Q: The target is an RWD domain-containing protein from Sauria, possibly just one domain of it: MTNREEAEIQISELDLLSSMFPYEEEFTVTDQLAVAELKHFVENESAEMPSSKIQFILNVKLEDSNASTEKFTMVCALPFKYPSVLPEITVRYVIKKYC

The starting binder is a nanobody, numbered sequentially along its chain: QVQLVESGGGPVEAGGSLRLSCAASGRTSYSVSNAWFRQAPGKEREFLSVLLLLLGLTSIADSVKGRFTMSRDPAKITVYLQMNGLKPEDTAVYYCAARRRYTRSITEFGDKYNDWGQGTQVTVSS

Backbone model:
Amino acid sequence: MTNREEAEIQISELDLLSSMFPYEEEFTVTDQLAVAELKHFVENESAEMPSSKIQFILNVKLEDSNASTEKFTMVCALPFKYPSVLPEITVRYVIKKYC
Amino acid sequence: QVQLVESGGGPVEAGGSLRLSCAASGRTSYSVSNAWFRQAPGKEREFLSVLLLLLGLTSIADSVKGRFTMSRDPAKITVYLQMNGLKPEDTAVYYCAARRRYTRSITEFGDKYNDWGQGTQVTVSS
């Protein structure tokens, strides 16, 4: 798989994620300039490989039958060779509402 | 090109359940997501769910959330739509679709799906 094919997949997944999680509080890319560089690399055959990695944050809300809300945050970093190299994923927060 | 074949449709009574399957063949490595849609007679095609093939994340349309779930069997490279609590309003042809990765030659990115199955009929009687 070429560097450009890997970038194509990364852009595709970011676009899908933004469509799946349309609110900024649900899905955020930490550095939009990195996304723009990646798109430029794909769209221009003479463009150099980007210097910055893609990182995004997903904030997921879980609601259960007793009206409590739990939240967790997933921080995902896509290495340059993603998907040939697996992503780095950190799950951080669990927030419970107190009644 | 990816060939998609839906199965598992048929008649079912209201309140019943069905599990639809989508088998993919051909150039499956070019696909980044699979999705389920449905189309009832005289209505526009309705998005139901999407799965990211590499990250494994899913999203379900609000209209069917809590009743429908999408999943995948990685060993067989088959995606499923589990439909519970079926209503007559769920009567439709159900389609599996695949979205190809972003490329320079694709001028439109959005919600376009490139490869479609022929569909499977689900008929829910009251």
């Amino acid at each position: 798989m070429t560097n450009r094919e890997e970038a194509e997949i990364q852009i595709s997944e970011l676009d899908l994620l933004s469509s799946m999680f349309p609110y900024e509080e649900e899905f955020t890319v930490t550095d939009q300039l990195a996304v723009a560089e990646l798109k430029h690399f794909v769209e221009n055959e003479s463009a150099e490989m980007p210097s910055s990695k893609i990182q995004f944050i997903l904030n997921v809300k879980l609601e259960d039958s007793n009206a409590s809300t739990e939240k967790f945050t997933m921080v995902c970093a896509l290495p340059f060779k993603y998907p040939s190299v697996l992503p780095e994923i950190t799950v951080r927060y669990v927030i419970k509402k107190y009644c | 090109q990816v060939q998609l074949v839906e199965s598992g449709g048929g008649p079912v009574e209201a309140g019943g359940s069905l599990r639809l399957s989508c088998a993919a063949s051909g150039r499956t490595s070019y696909s980044v997501s699979n999705a389920w849609f449905r189309q009832a007679p005289g209505k526009e095609r309705e998005f139901l769910s999407v799965l990211l093939l590499l990250l494994g994340l899913t999203s379900i349309a609000d209209s069917v959330k809590g009743r429908f779930t999408m999943s995948r069997d990685p060993a067989k490279i088959t995606v499923y739509l589990q439909m519970n609590g079926l209503k007559p309003e769920d009567t439709a042809v159900y389609y599996c679709a695949a979205r190809r990765r972003y490329t320079r030659s694709i001028t439109e990115f959005g919600d376009k799906y490139n490869d479609w199955g022929q569909g499977t009929q689900v008929t829910v009687s009251s």

How does it sit?

A: Every structure and binding effect described here is computed, not measured. The nanobody lies mainly against target helices. In its CDR2, Val50, Leu52 and Ser59 gather around target Met20, with Leu52 also touching target Leu16 and Leu17. In CDR3, Arg99 forms a salt bridge with target Asp15, Arg101 with target Glu5 and Glu8, and Arg104 with target Glu45. Binder Tyr102 nestles against target Ile11, Ser12, Val42 and Glu43. This design is the reference until a step improves on it.

Q: With the binder substitutions p.Ser59Trp and p.Phe109Leu, is binding tighter or looser?

A: Far looser, by prediction. In the reference, Ser59 touches target Met20 and Phe109 touches target Asp15. The variant has no reliable placement, so its contacts are unknown, though tryptophan may be too bulky here.

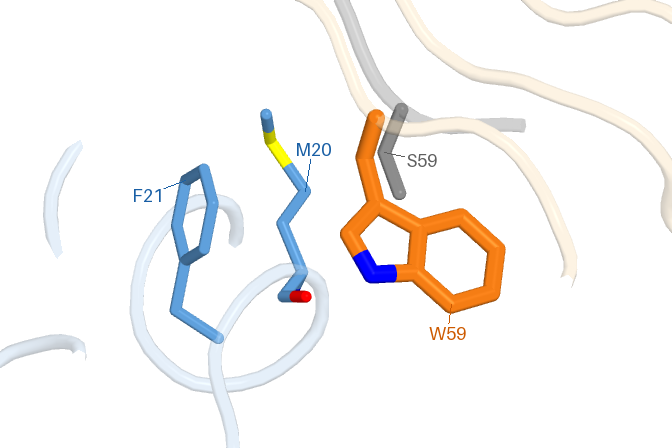
Binder p.Ser59Trp beside target Met20 and Phe21, with the old side chain gray, the new one orange and target residues blue. Here and below, any dashes link polar atoms that lie close in one sampled model; only those that persist from model to model count as bonds in the text.

Q: Would you expect p.Thr58Pro with p.Phe109Asp to loosen the hold?

A: Yes, the predicted hold is much weaker. Binder Thr58 only grazes target Met20 and Phe21, and no dependable arrangement emerges for the variant. Proline may distort the backbone, while aspartate could repel target Asp15.

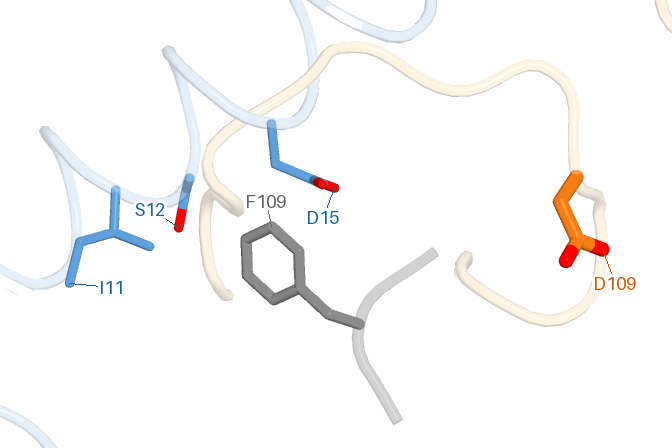
Binder p.Phe109Asp, overlaid on the reference pose, near target Ile11, Ser12 and Asp15.

Q: Would p.Val32Leu with p.Arg104Tyr destabilise the complex?

A: Yes, severely in the model, leaving the new contacts uncertain. Tyrosine cannot keep arginine's salt bridge to target Glu45, and leucine may crowd target Ser12, where valine rests.

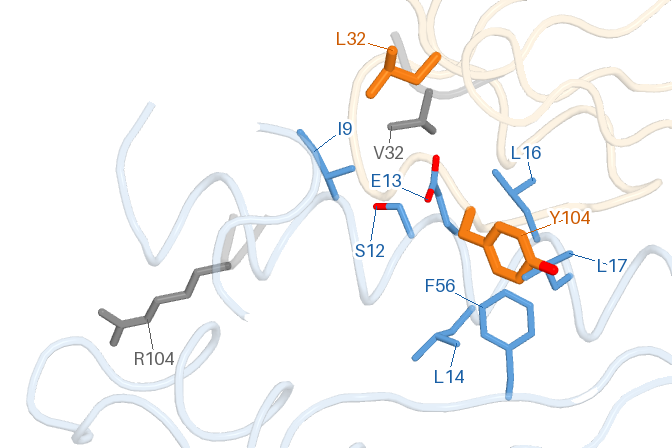
Binder p.Val32Leu and p.Arg104Tyr, overlaid on the reference pose, with target Ser12, Glu13 and Leu16.

Q: Do p.Leu57Tyr and p.Arg101Ile tighten or loosen binding?

A: They are predicted to loosen it greatly, with no clear docking position. Binder Leu57 only brushes the target, but Arg101 pairs with target Glu5 and Glu8, acidic partners that probably suit isoleucine poorly.

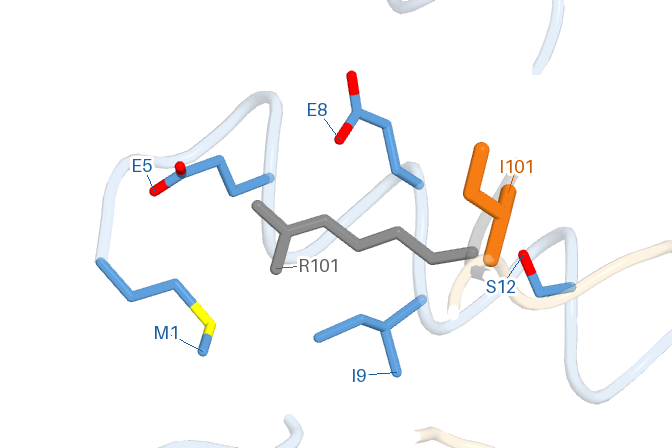
Binder p.Arg101Ile, overlaid on the reference pose, near target Glu5, Glu8 and Ile9.

Q: Would p.Leu52Ile, p.Tyr102Asp and p.Tyr113His weaken the grip?

A: Yes, the computed grip is far weaker and the placement unresolved. Aspartate would trade Tyr102's ring packing and hydrogen bond to target Glu43 for possible repulsion. Isoleucine may also fit target Leu16, Leu17 and Met20 less well; binder Tyr113 scarcely reaches the target.

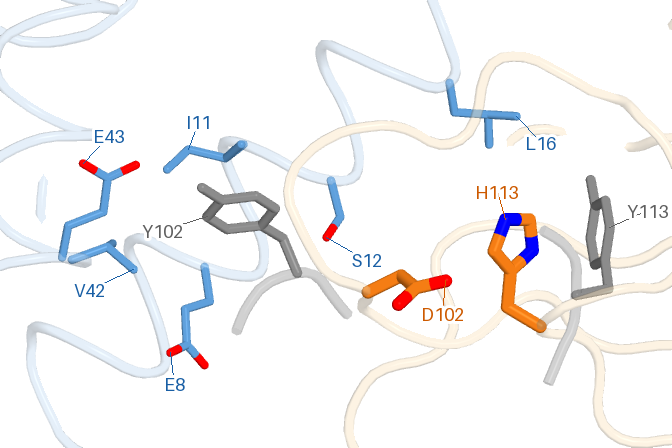
Binder p.Tyr102Asp and p.Tyr113His with target Ile11, Leu16, Val42 and Glu43.

Q: Is the complex less stable with p.Leu52Trp, p.Leu54Phe and p.Tyr113Phe?

A: Yes, it is predicted to be much less stable, with no trustworthy geometry. Tryptophan may overfill Leu52's hydrophobic site, but its effect cannot be separated from the others, including replacing Leu54 beside target Glu13 and Pro83.

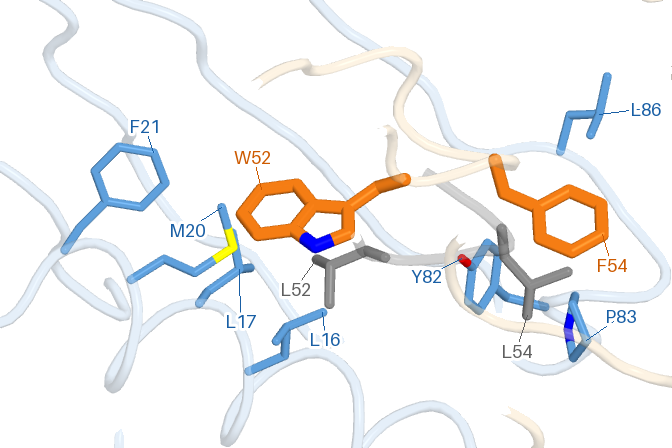
Binder p.Leu52Trp and p.Leu54Phe with target Leu16, Met20, Tyr82 and Pro83.

Q: Which way does binding move with p.Val32Gly and p.Leu55Asn?

A: Toward a far looser predicted complex, whose contacts cannot be assigned. Both substitutions remove hydrophobic surface, which plausibly costs the packing of Val32 on target Ser12 and Leu55 on target Glu13.

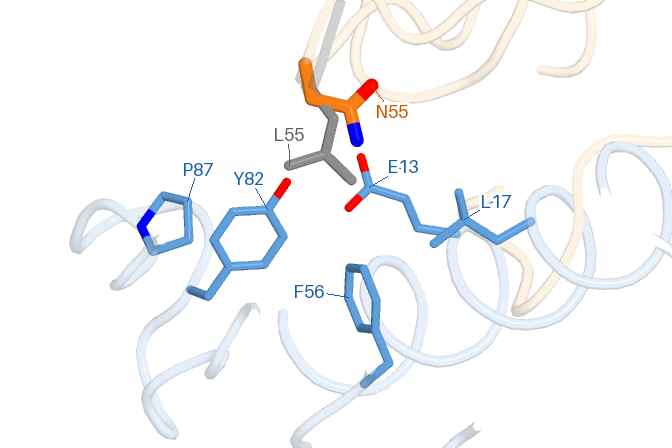
Binder p.Leu55Asn, overlaid on the reference pose, near target Glu13, Phe56 and Tyr82.

Q: Would p.Ser33Tyr, p.Val50Ile and p.Thr103Lys loosen the hold?

A: Yes, the modelled hold weakens sharply. The original residues lie against target Leu16, Met20 and Glu8, respectively. Each replacement is larger, so crowding is possible, but there is no reliable structure to show it.

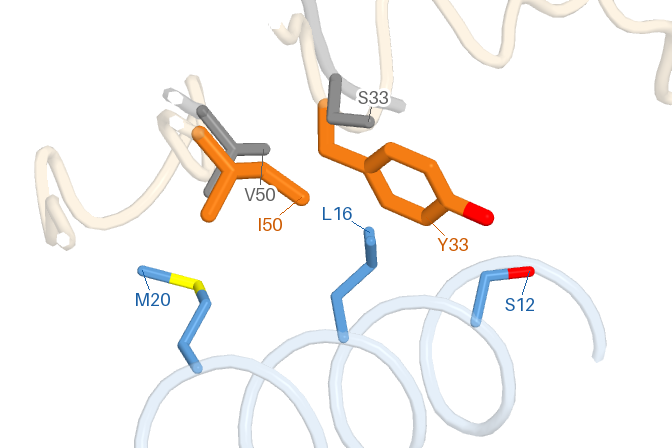
Binder p.Ser33Tyr and p.Val50Ile, overlaid on the reference pose, with target Ser12, Leu16 and Met20.

Q: Would p.Leu54Arg with p.Arg104Gln destabilise the complex?

A: No, it is predicted to be stabilised, and this variant becomes the reference. Binder Arg54 keeps contact with target Pro83 and exchanges Glu13 for Ile9. Binder Gln104 still touches target Glu43, but loses the hydrogen bond to its backbone and the Glu45 salt bridge.

Elsewhere, binder Tyr30 gains a hydrogen bond to target Glu5, Val32 reaches target Ile9, and Leu55 eases away from target Glu13. The gains may outweigh the losses, though neither substitution can be credited alone.

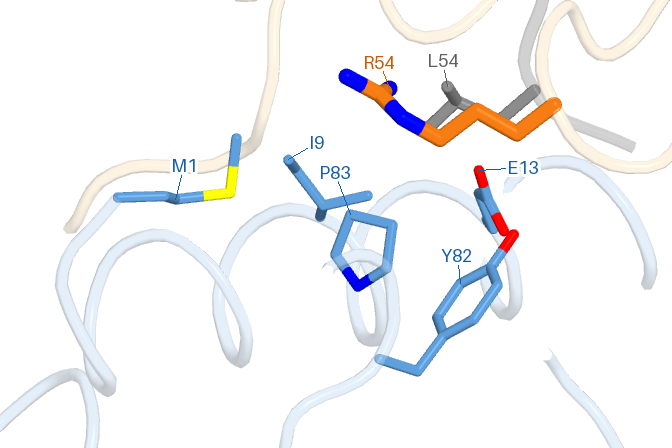
Binder p.Leu54Arg with target Ile9, Glu13, Tyr82 and Pro83.

Q: Against that reference, do p.Leu52Ile, p.Ser59Glu and p.Tyr113Met give tighter or looser binding?

A: Much looser, the prediction says, with no settled placement. Isoleucine branches nearer the backbone than leucine and may disturb the packing around target Leu16, Leu17 and Met20. Glutamate would also put a charge beside that methionine.

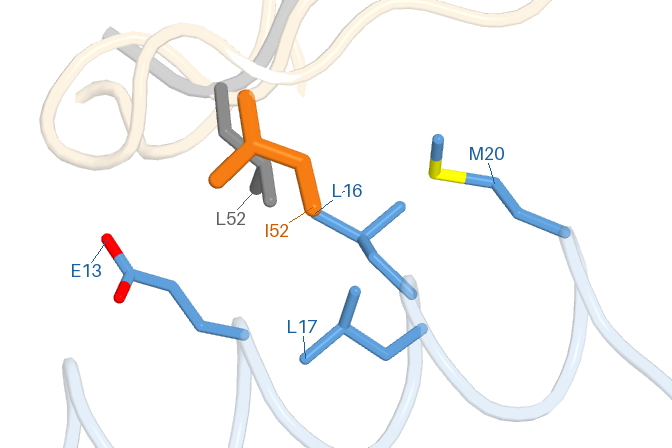
Binder p.Leu52Ile with target Glu13, Leu16, Leu17 and Met20.

Q: Would you expect p.Ser29Glu, p.Arg54Lys and p.Tyr102Phe to weaken the hold?

A: Yes, the predicted loss is large. Binder position 29 stays peripheral, while Lys54 touches target Tyr82 and Pro83 instead of Ile9 and Pro83, and Val32 picks up target Glu13.

Binder Phe102 retains only packing against target Ser12, losing the contacts with Ile11 and Val42 and the hydrogen bonds to Ser12 and Glu43. This suggests that tyrosine's hydroxyl helps seat the whole ring, although the step does not isolate it.

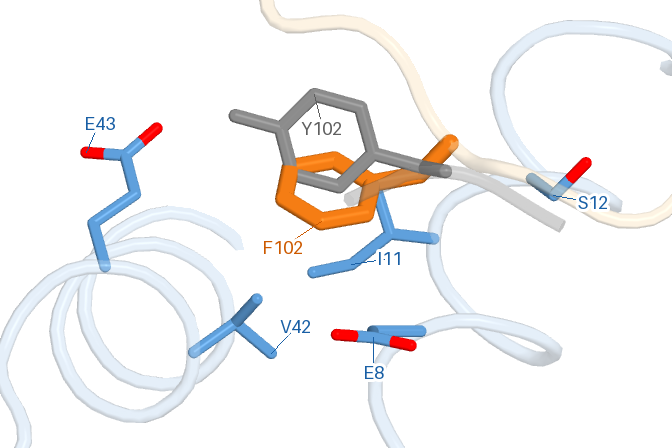
Binder p.Tyr102Phe with target Ile11, Ser12, Val42 and Glu43.

Q: Do p.Tyr30Glu and p.Ser33Thr destabilise the complex?

A: Yes, greatly in the model, and the new contacts are unclear. Glutamate replaces a ring that hydrogen-bonds to target Glu5 with a charge that could repel it. Binder Ser33 only skims target Leu16 in the reference.

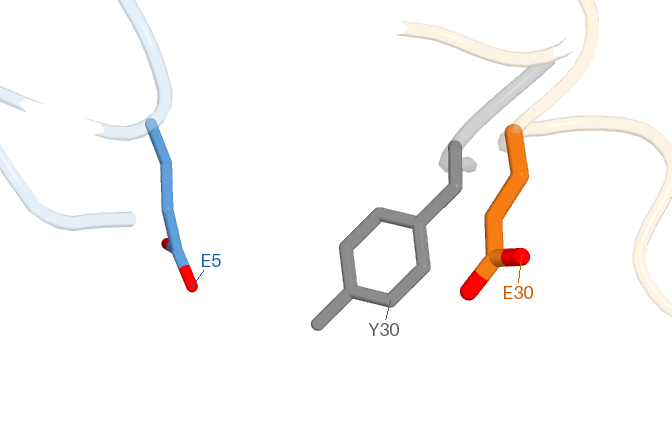
Binder p.Tyr30Glu with target Glu5.

Q: Is binding tighter or looser with p.Leu55Tyr, p.Arg99Val and p.Tyr102Glu?

A: It is computed to be far looser, with no dependable arrangement. Binder Leu55 has little contact to lose, but valine cannot make Arg99's salt bridge to target Asp15, and Glu102 may repel target Glu43.

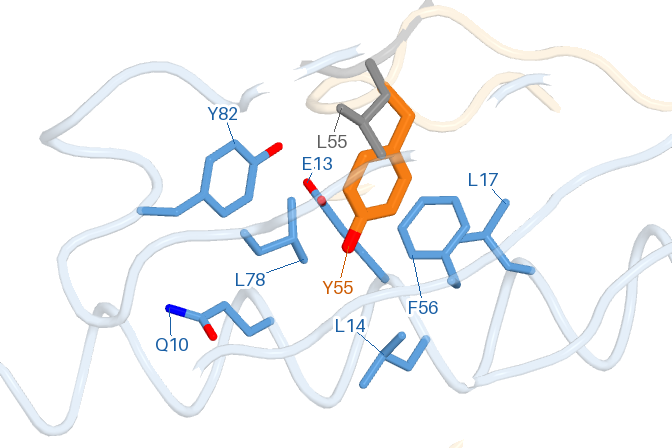
Binder p.Leu55Tyr, overlaid on the reference pose, near target Glu13, Phe56 and Tyr82.

Q: Would p.Leu55Tyr loosen the grip alongside p.Tyr102Leu and p.Thr103His instead?

A: Yes, the expected grip is far weaker and the orientation uncertain. Binder Thr103 hardly meets target Glu8, whereas replacing Tyr102 again forfeits its side-chain hydrogen bond to target Glu43. That loss could mask whatever Tyr55 does.

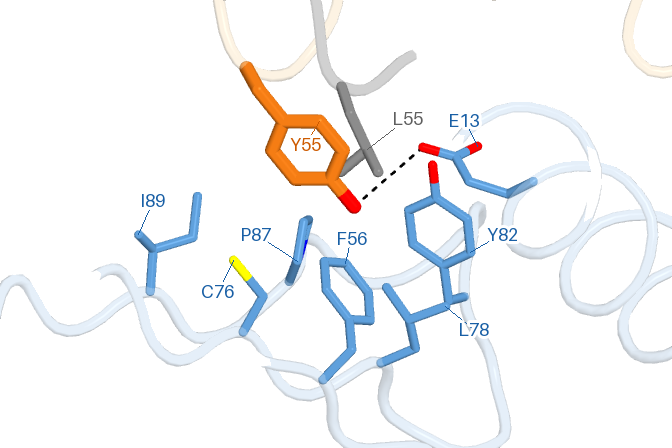
Binder p.Leu55Tyr with target Phe56, Cys76, Tyr82 and Pro87.

Q: Would p.Leu53Pro, p.Arg54Tyr and p.Leu55Phe destabilise the complex?

A: No, predicted stability improves, and all three carry forward into the reference. Where binder Leu55 only grazes the surface, Phe55 settles among target Phe56, Met74, Cys76, Pro87 and Ile89, a hydrophobic patch mostly on strands. Its backbone hydrogen-bonds to target Glu13 and Tyr82. Binder Tyr54 keeps target Ile9 and Pro83, adds Glu13 and Tyr82, and makes its own backbone hydrogen bond to Glu13.

Binder Pro53 just brushes target Glu13, where leucine has no steady contact, and may help shape the loop. Binder Val50, Leu57 and Tyr102 gain target Leu16, Phe21 and Lys39, respectively, while Tyr30 loses its hydrogen bond and Val32 some packing. Burying the aromatic rings plausibly drives the gain, but no substitution is tested alone.

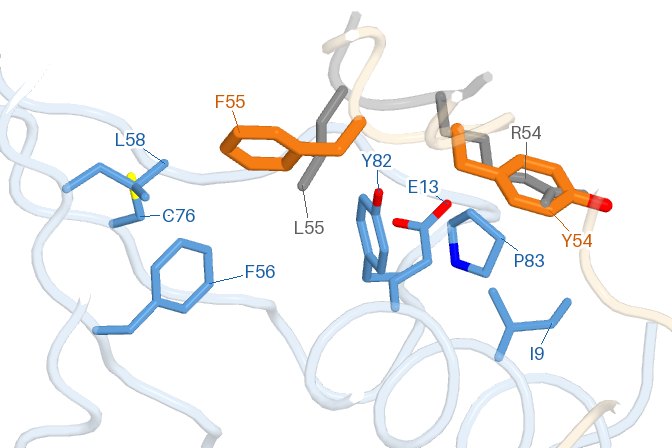
Binder p.Leu55Phe and p.Arg54Tyr with target Glu13, Phe56, Cys76, Tyr82 and Pro83.

Q: Do p.Phe55Lys and p.Arg101Tyr make binding tighter or looser than that?

A: Far looser, by prediction, with no reliable placement. Lysine would bring a charge into Phe55's hydrophobic site, and tyrosine gives up the salt bridge to target Glu8. Either could be responsible.

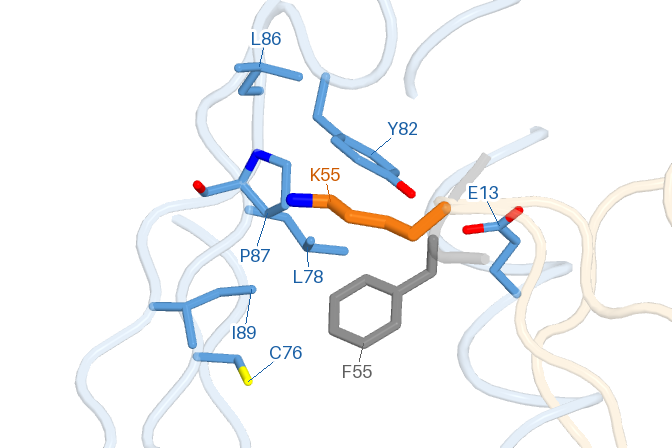
Binder p.Phe55Lys, overlaid on the reference pose, near target Cys76, Pro87 and Ile89.

Q: Which design is best overall?

A: The one carrying p.Leu53Pro, p.Leu54Tyr, p.Leu55Phe and p.Arg104Gln. It is predicted to bind far better than the start, with moderate confidence in its interface.

Its sequence is: QVQLVESGGGPVEAGGSLRLSCAASGRTSYSVSNAWFRQAPGKEREFLSVLLPYFGLTSIADSVKGRFTMSRDPAKITVYLQMNGLKPEDTAVYYCAARRRYTQSITEFGDKYNDWGQGTQVTVSS

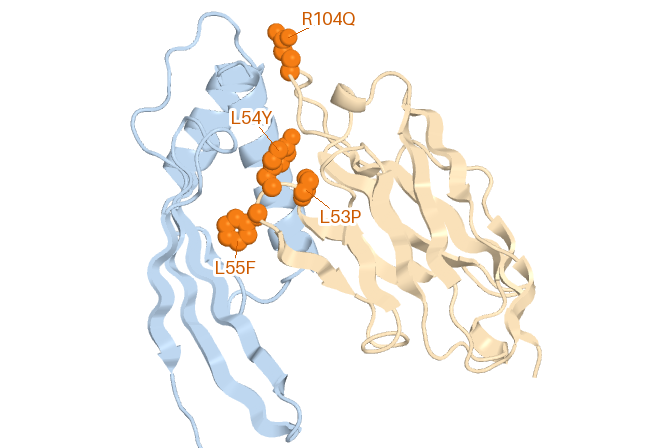
The whole final complex, with the target pale blue, the binder pale orange and side chains that differ from the start as orange spheres.

Q: What does this target want from a binder?

A: The predictions favor a hydrophobic, aromatic CDR2: Phe55 in the patch around target Phe56 and Ile89, Tyr54 against target Tyr82 and Pro83, both with backbone hydrogen bonds to target Glu13, and Val50 and Leu52 over target Leu16 and Met20. In CDR3 they favor positive charges, with Arg99 and Lys112 facing target Asp15 and Arg101 facing target Glu8, plus Tyr102 with its hydrogen bond to target Glu43. The salt bridge from binder position 104 appears dispensable.

They disfavor acidic side chains beside the target's acidic residues, a charge at binder position 55, and replacing Leu52, Arg99, Arg101 or Tyr102. Because every step combines substitutions, each of these preferences remains an inference.